The target is a regulatory helix-turn-helix protein of the LysR family, from Gammaproteobacteria, and the sequence shown may be just one domain of it. Its site is a largely hydrophobic surface of helices and neighbouring loops, edged with polar residues.

Target sequence: MRDLPPTATLRAFEVATRHTTFTSAAQELHVTQSAVSHQLKHLEALWGLQLFERGKSLSLTPAGVHWRPS

The starting binder, with 91 residues and three helices: PLPDVESMSLEELQRFFREEMRKYTKYYRERMEKASGSERKELFAAYLRSMLRYVEPILEQLKGNRDKYGGLSEEDLLKIFLEIQKEVMAE

This is the structural model for those sequences.
């Protein structure tokens, strides 16, 4: 799986925040579920933050909502 | 409102983005402190979508103007703006 351009990564993220499943997000983006997963993991690595819960469903982590200044 | 990205240096864009992120971070942080559960998650999602409305046009401009940005890749630029957002949230 090749990395997509950064603008596609941001697009995948925006779509993912509006869906509860990888399947529905992948359908809107016209890509596979694994492509969505890889794009989100790439963004998380660049940002240094875990943004989505690990598991079968798409859900934003509480860490993204509750992190504290260090 | 989006800036005129073509008329701004990278330093000016970073300063502009940081100031805008301070406004959005303050707005959403205050509201998230009073919210719970799914409402808090929805507020955070809206905050992140607001950030993307600033970053995406800057990256699109990069595709046509790499030399303007000192030879930095699109990924390097994204990383710069993501780091600014993290710094603001840590304030």
């Amino acid at each position: 799986m090749r990395d997509l351009p950064p603008t596609a990564t941001l697009r995948a993220f925006e779509v993912a925040t509006r869906h509860t499943t990888f399947t529905s997000a992948a359908q809107e983006l016209h890509v596979t579920q694994s492509a969505v997963s890889h794009q989100l993991k790439h963004l998380e690595a660049l940002w240094g933050l875990q943004l989505f819960e690990r598991g079968k469903s798409l859900s934003l982590t509480p860490a993204g909502v509750h992190w504290r200044p260090s | 409102p989006l800036p005129d990205v073509e008329s701004m240096s990278l330093e000016e864009l970073q300063r502009f983005f940081r100031e805008e992120m301070r406004k959005y971070t303050k707005y959403y942080r205050e509201r998230m402190e009073k919210a719970s559960g799914s409402e808090r998650k929805e507020l955070f999602a809206a905050y992140l979508r607001s950030m993307l409305r600033y970053v995406e046009p800057i990256l699109e401009q990069l595709k046509g103007n790499r030399d303007k940005y000192g030879g930095l890749s699109e990924e390097d630029l994204l990383k710069i703006f993501l780091e600014i957002q993290k710094e603001v949230m840590a304030e």

All structures and binding effects described here were computed as predictions, not measured in a laboratory. At the start, the binder's second and third helices lay against the target, reaching from its P6 and L10 across W47 to W67. Each round made substitutions in the running best, and substituted positions always refer to the binder.

The first round combined F to W at position 44, R to Y at position 49, E to D at position 75 and L to P at position 82. Predicted affinity declined steeply from the starting design, which remained the running best. No reliable complex emerged. The binder's L82 had rested on the target's L46 and W47, and proline there may have disrupted the third helix, though the four effects could not be separated.

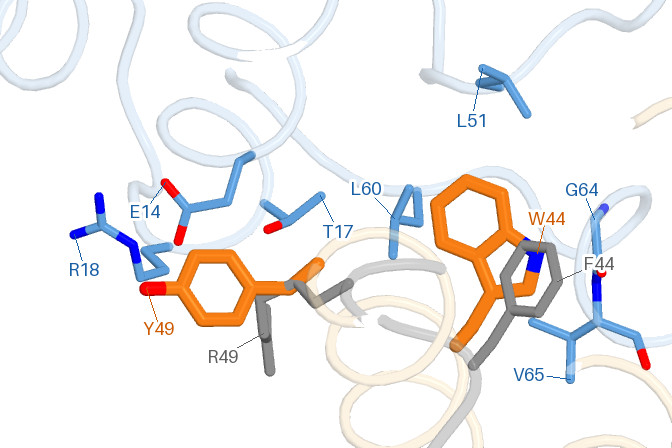
F to W at position 44 and R to Y at position 49, overlaid on the earlier pose near target E14, T17 and V65, with old side chains gray, new ones orange and target residues blue. Here and below, any dashes link polar atoms that lie close in one sampled model; the text follows the consensus of the predictions, so the two can differ.

Against the running best, P to S at position 1, F to W at position 44, L to F at position 52 and K to R at position 86 likely won on binding, and all were carried forward. On the second helix, W44 kept the old contact with target W67, traded G64 and V65 for L60 and A63, and hydrogen-bonded to the T61 backbone, which phenylalanine's side chain cannot do. The binder's F52 extended its reach from target L10 and F13 to L43 and W47. Position 86 kept its partners, and position 1 still had none. Larger aromatics plausibly filled the surface better, but the credit belonged to the group.

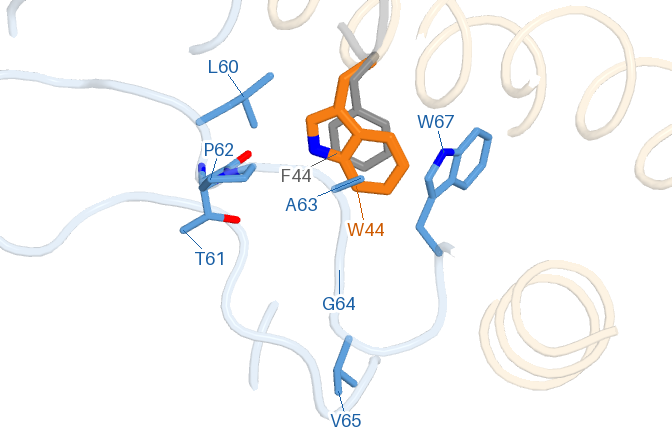
F to W at position 44, beside target L60, T61, A63 and W67.

Evaluated next were R to K at position 29, E to Q at position 74, E to D at position 75 and L to F at position 82. This binder was predicted to bind about as strongly as the running best and was set aside. Its F82 added target L43, and Q74 stayed on P6. Its D75 hydrogen-bonded to target H42 but approached the like-charged D3, while binder positions 25, 29 and 47 lost target W67. Gains and losses may have cancelled.

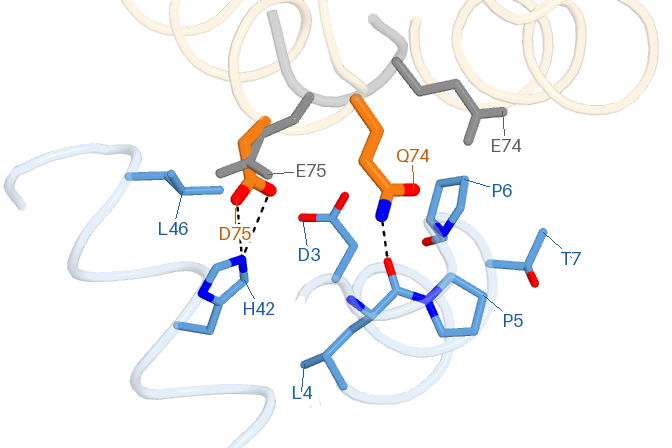
E to D at position 75 and E to Q at position 74, near target D3, P6, H42 and L46.

Swapping in Y to H at position 47, R to K at position 49, E to L at position 60 and L to P at position 82 gave a much weaker predicted binder, which was discarded. It could not be placed with confidence. The original residues had touched target W67, T17, T7 and the L46/W47 pair, respectively. Proline, lacking the backbone NH that a helix needs, was again a suspect.

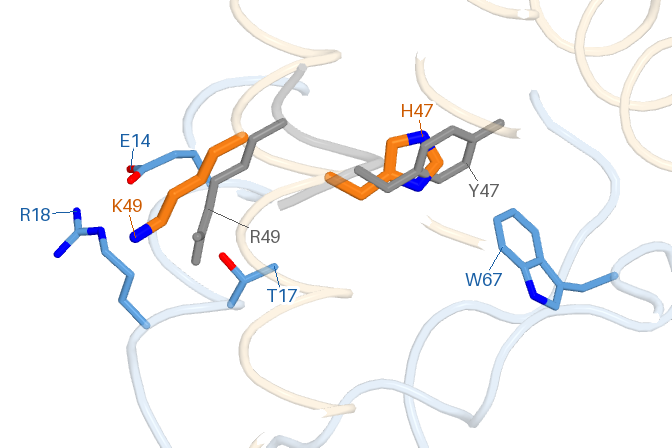
R to K at position 49 and Y to H at position 47, overlaid on the earlier pose near target T17 and W67.

Given V to L at position 55, the variant was expected to roughly equal the running best in binding, and valine stayed. On the second helix it had only grazed target L10, and the longer leucine found no steady partner. Elsewhere, the binder's W44 gained target H66 while its M89 lost W67.

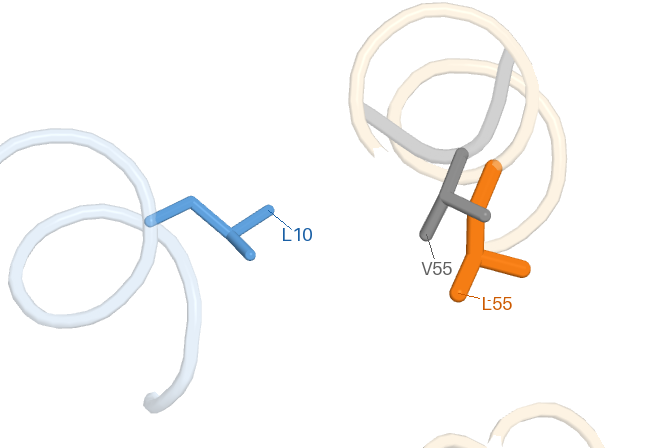
V to L at position 55, near target L10.

With R to L at position 66, predicted affinity improved on the running best, and the substitution was kept. Neither side chain at this second-helix position had a steady target contact, although the binder's L48 now reached target L60. Any benefit was presumably indirect, and the contacts did not reveal its cause.

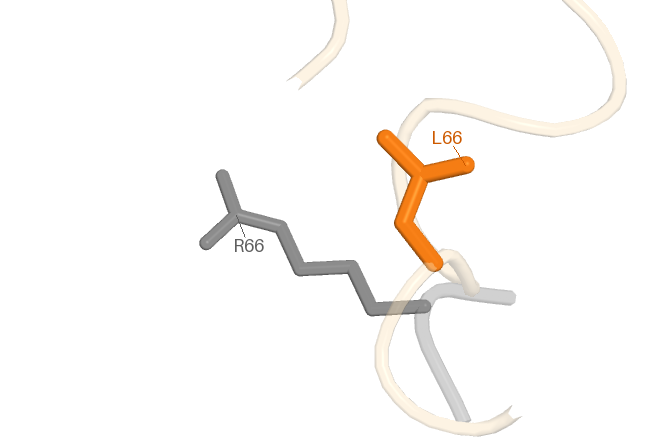
R to L at position 66, with no target residue close enough to draw.

Against this updated running best, V to L at position 55 likely lost on binding and was dropped. Both residues merely brushed target L10, and the binder's L48 lost target L60. In neither background did the extra bulk make a useful contact.

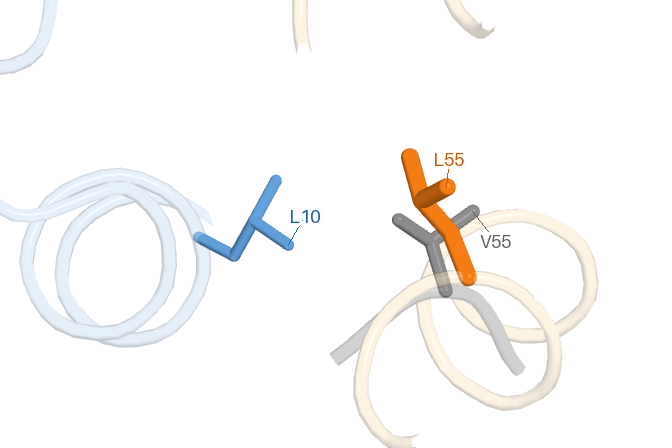
V to L at position 55 in the updated binder, near target L10.

R to K at position 29 was then evaluated alone. This binder was predicted to bind more weakly, so arginine stayed. Lysine still lay against target W67 from the first helix, and the binder's R86 gained contact with W47, but its W44 and L48 both lost target L60. Arginine's broad, flat tip may hold this edge of the interface in place better.

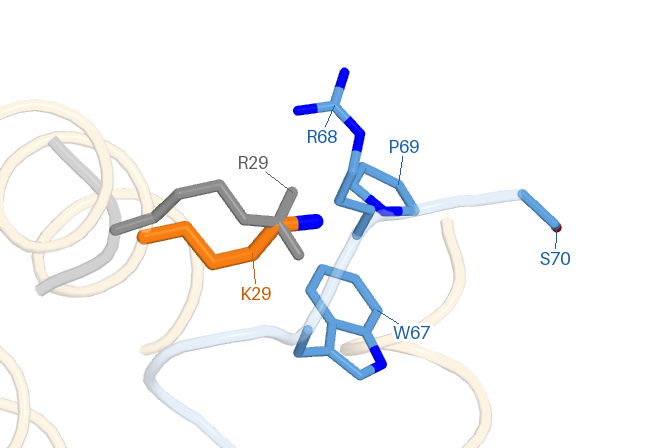
R to K at position 29, beside target W67, R68, P69 and S70.

Swapping in W to F at position 44 left a weaker predicted binder, and tryptophan was retained. It had touched target L60, A63, H66 and W67 and hydrogen-bonded to the T61 backbone, whereas phenylalanine reached only G64 and W67. This reversal isolated position 44, suggesting that the indole's size and NH donor suit this stretch of the target.

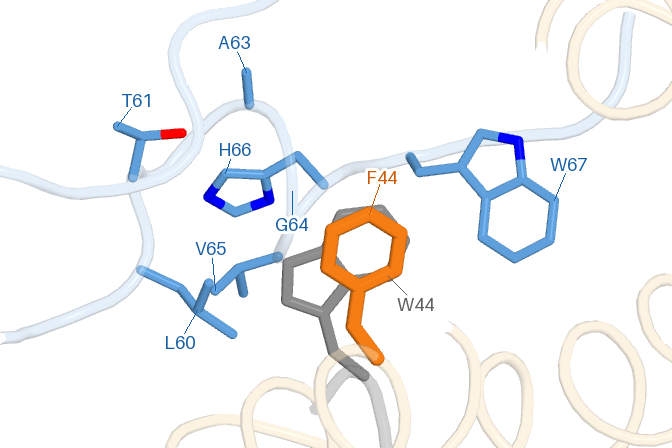
W to F at position 44, among target L60, T61, G64 and W67.

Given E to L at position 74, the variant was expected to bind about as well as the running best and was not adopted. Both side chains rested on target P6 from the third helix, so that contact seemed not to need a charge.

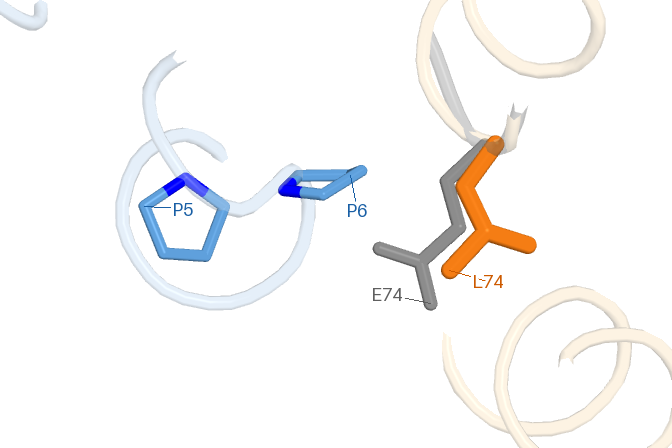
E to L at position 74, beside target P5 and P6.

For M to H at position 51, E to D at position 56, L to F at position 59 and E to A at position 60, predicted affinity fell far below the running best, and none was kept. No dependable binding arrangement was found. Binder positions 56, 59 and 60 had faced target T7, and M51 had skimmed W47. Alanine could not reproduce the glutamate's hydrogen bond to T7, but no single cause was established.

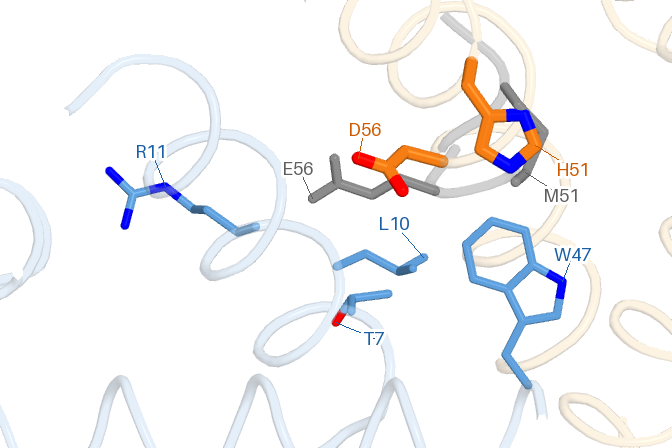
E to D at position 56 and M to H at position 51, overlaid on the earlier pose near target T7, L10 and W47.

Against the running best, Q to N at position 85 likely tied on binding, and glutamine stayed. The shorter amide on the third helix preserved both the packing and the hydrogen bond with target W47, consistent with the tie.

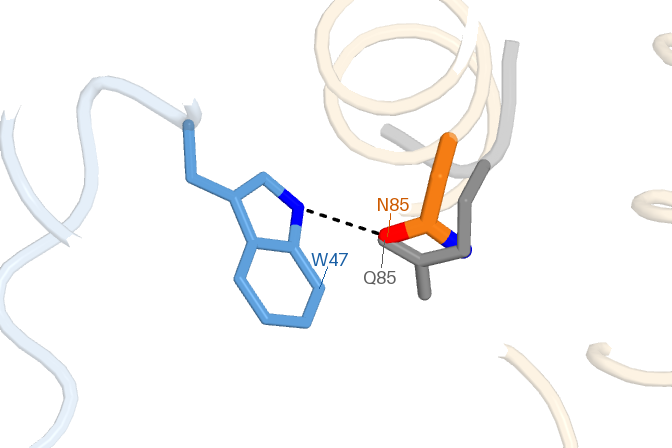
Q to N at position 85, beside target W47.

Evaluated next was L to W at position 78. This binder was predicted to bind more weakly and was not kept. From the third helix, leucine had bridged target P6, L10 and L46. Tryptophan lost L46, and the binder's E75 came close to the like-charged target D3. The rigid ring was probably too bulky for this spot.

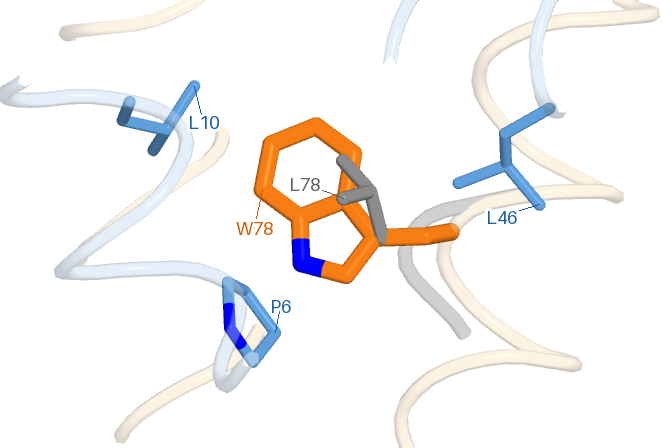
L to W at position 78, among target P6, L10 and L46.

Swapping in M to S at position 51 produced a much stronger predicted binder, which became the running best. Methionine on the second helix had only skimmed target W47, and serine made no steady contact. The binder's W44 gained target P62 and its R86 gained packing against W47, while its L82 and Q85 lost hydrogen bonds to W47. A smaller side chain may have let the surfaces settle together, though the contacts did not explain so large a gain.

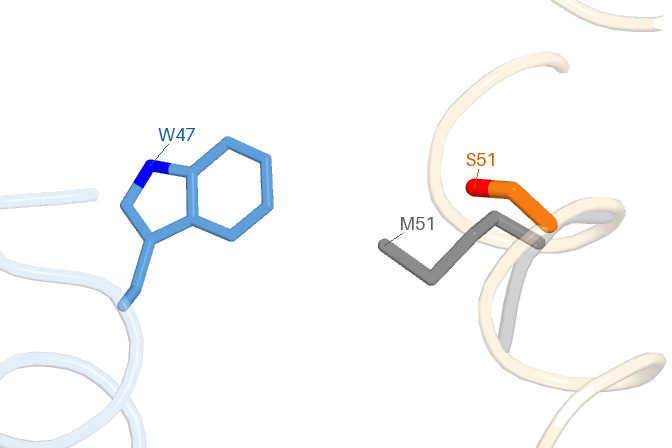
M to S at position 51, near target W47.

Given R to H at position 49, E to L at position 75, A to L at position 90 and E to K at position 91, the variant was expected to fall far short of the running best in binding and was discarded. Its placement was uncertain. The binder's R49 and E75 had hydrogen-bonded to target T17 and H42, whereas the two terminal residues had made little or no contact. Losing those polar links may have contributed.

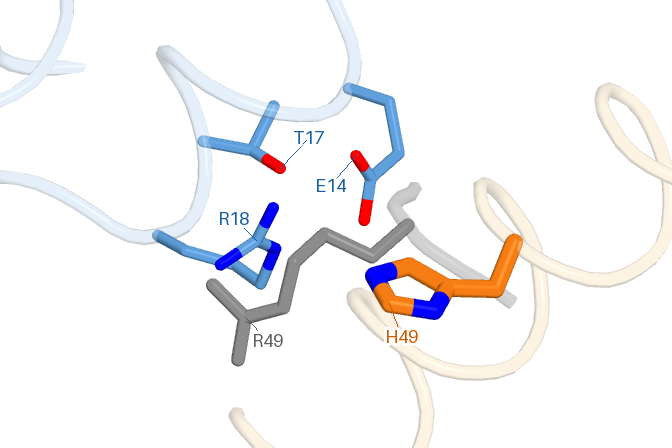
R to H at position 49, near target E14, T17 and R18.

With T to V at position 25, W to F at position 44, F to L at position 52 and R to K at position 86, predicted affinity declined sharply, and the running best stood. No trustworthy complex was obtained. The binder's T25 had touched target W67, and the other substitutions undid three from the second round. Shrinking both aromatics plausibly removed too much hydrophobic packing.

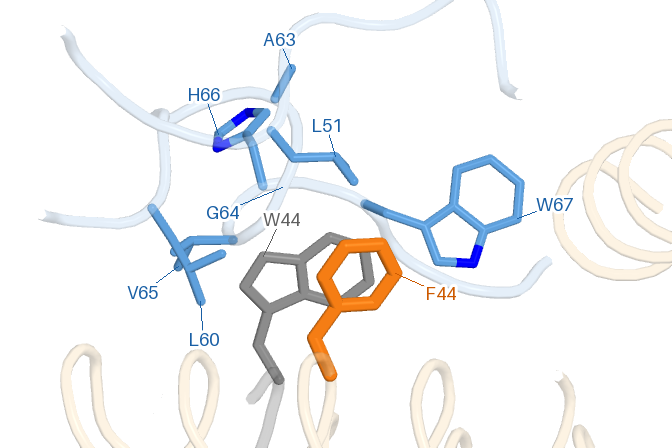
W to F at position 44, near target L60, A63, H66 and W67.

Against the running best, R to L at position 53, V to T at position 55, E to V at position 75 and R to H at position 86 likely lost heavily on binding, and none was retained. The binder's L53 touched target E14, and T55 kept L10. However, V75 gave up the hydrogen bond to target H42, and H86 no longer reached L49. The binder's W44 also lost target L60, P62 and the T61 hydrogen bond, suggesting a wider shift in fit.

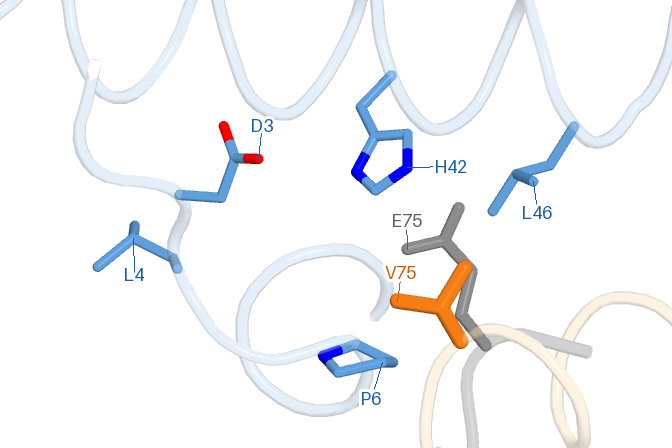
E to V at position 75, near target P6, H42 and L46.

Evaluated together were Y to R at position 28, M to S at position 32, E to K at position 74 and R to K at position 86. This binder was predicted to bind far more weakly and was dropped. It had no well-defined position on the target. The binder's Y28 and M32 had only brushed target W67, E74 had met P6, and R86 had engaged W47 and L49. Replacing two hydrophobic first-helix residues may have loosened the fold, but the cause remained unresolved.

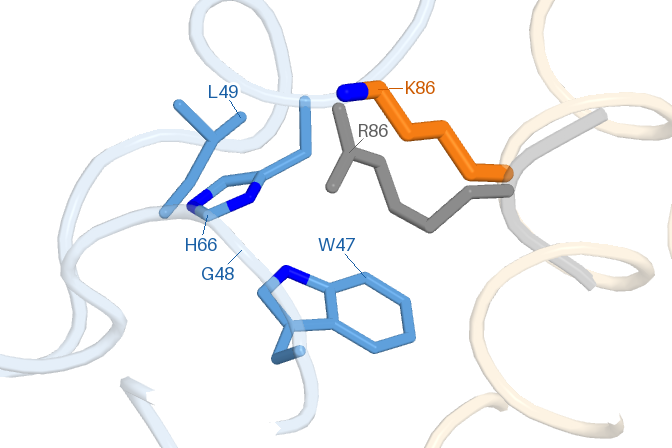
R to K at position 86, overlaid on the earlier pose near target W47 and L49.

The overall best came from round 14, with a confidently modelled interface and far better predicted binding than the start. It carried the substitutions S1, W44, S51, F52, L66 and R86.

Final sequence: SLPDVESMSLEELQRFFREEMRKYTKYYRERMEKASGSERKELWAAYLRSSFRYVEPILEQLKGNLDKYGGLSEEDLLKIFLEIQREVMAE

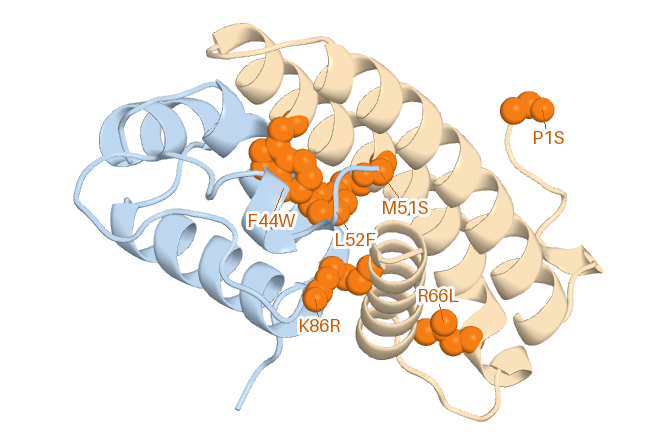
The final complex, with the target pale blue, the binder pale orange and side chains that differ from the start as orange spheres.

For this target, the predictions favor tryptophan at binder position 44, covering the target's L60 to W67 stretch and hydrogen-bonding to the T61 backbone. Hydrophobic binder residues L48, F52, L78 and L82 carry the packing around target L10, F13, L46 and W47, although F52 was never tested alone. Arginine is preferred to lysine at position 29, beside target W67. The best model also keeps polar links from binder R49, E75 and R86 to target T17, H42 and the W47 backbone, whose individual worth remains untested.

The predictions also favor small serine over methionine at position 51 and leucine over arginine at position 66, and they tolerate leucine at 74 and asparagine at 85. They argue against extra bulk at positions 55 and 78, phenylalanine at 44 and, more tentatively, proline within the third helix at 82.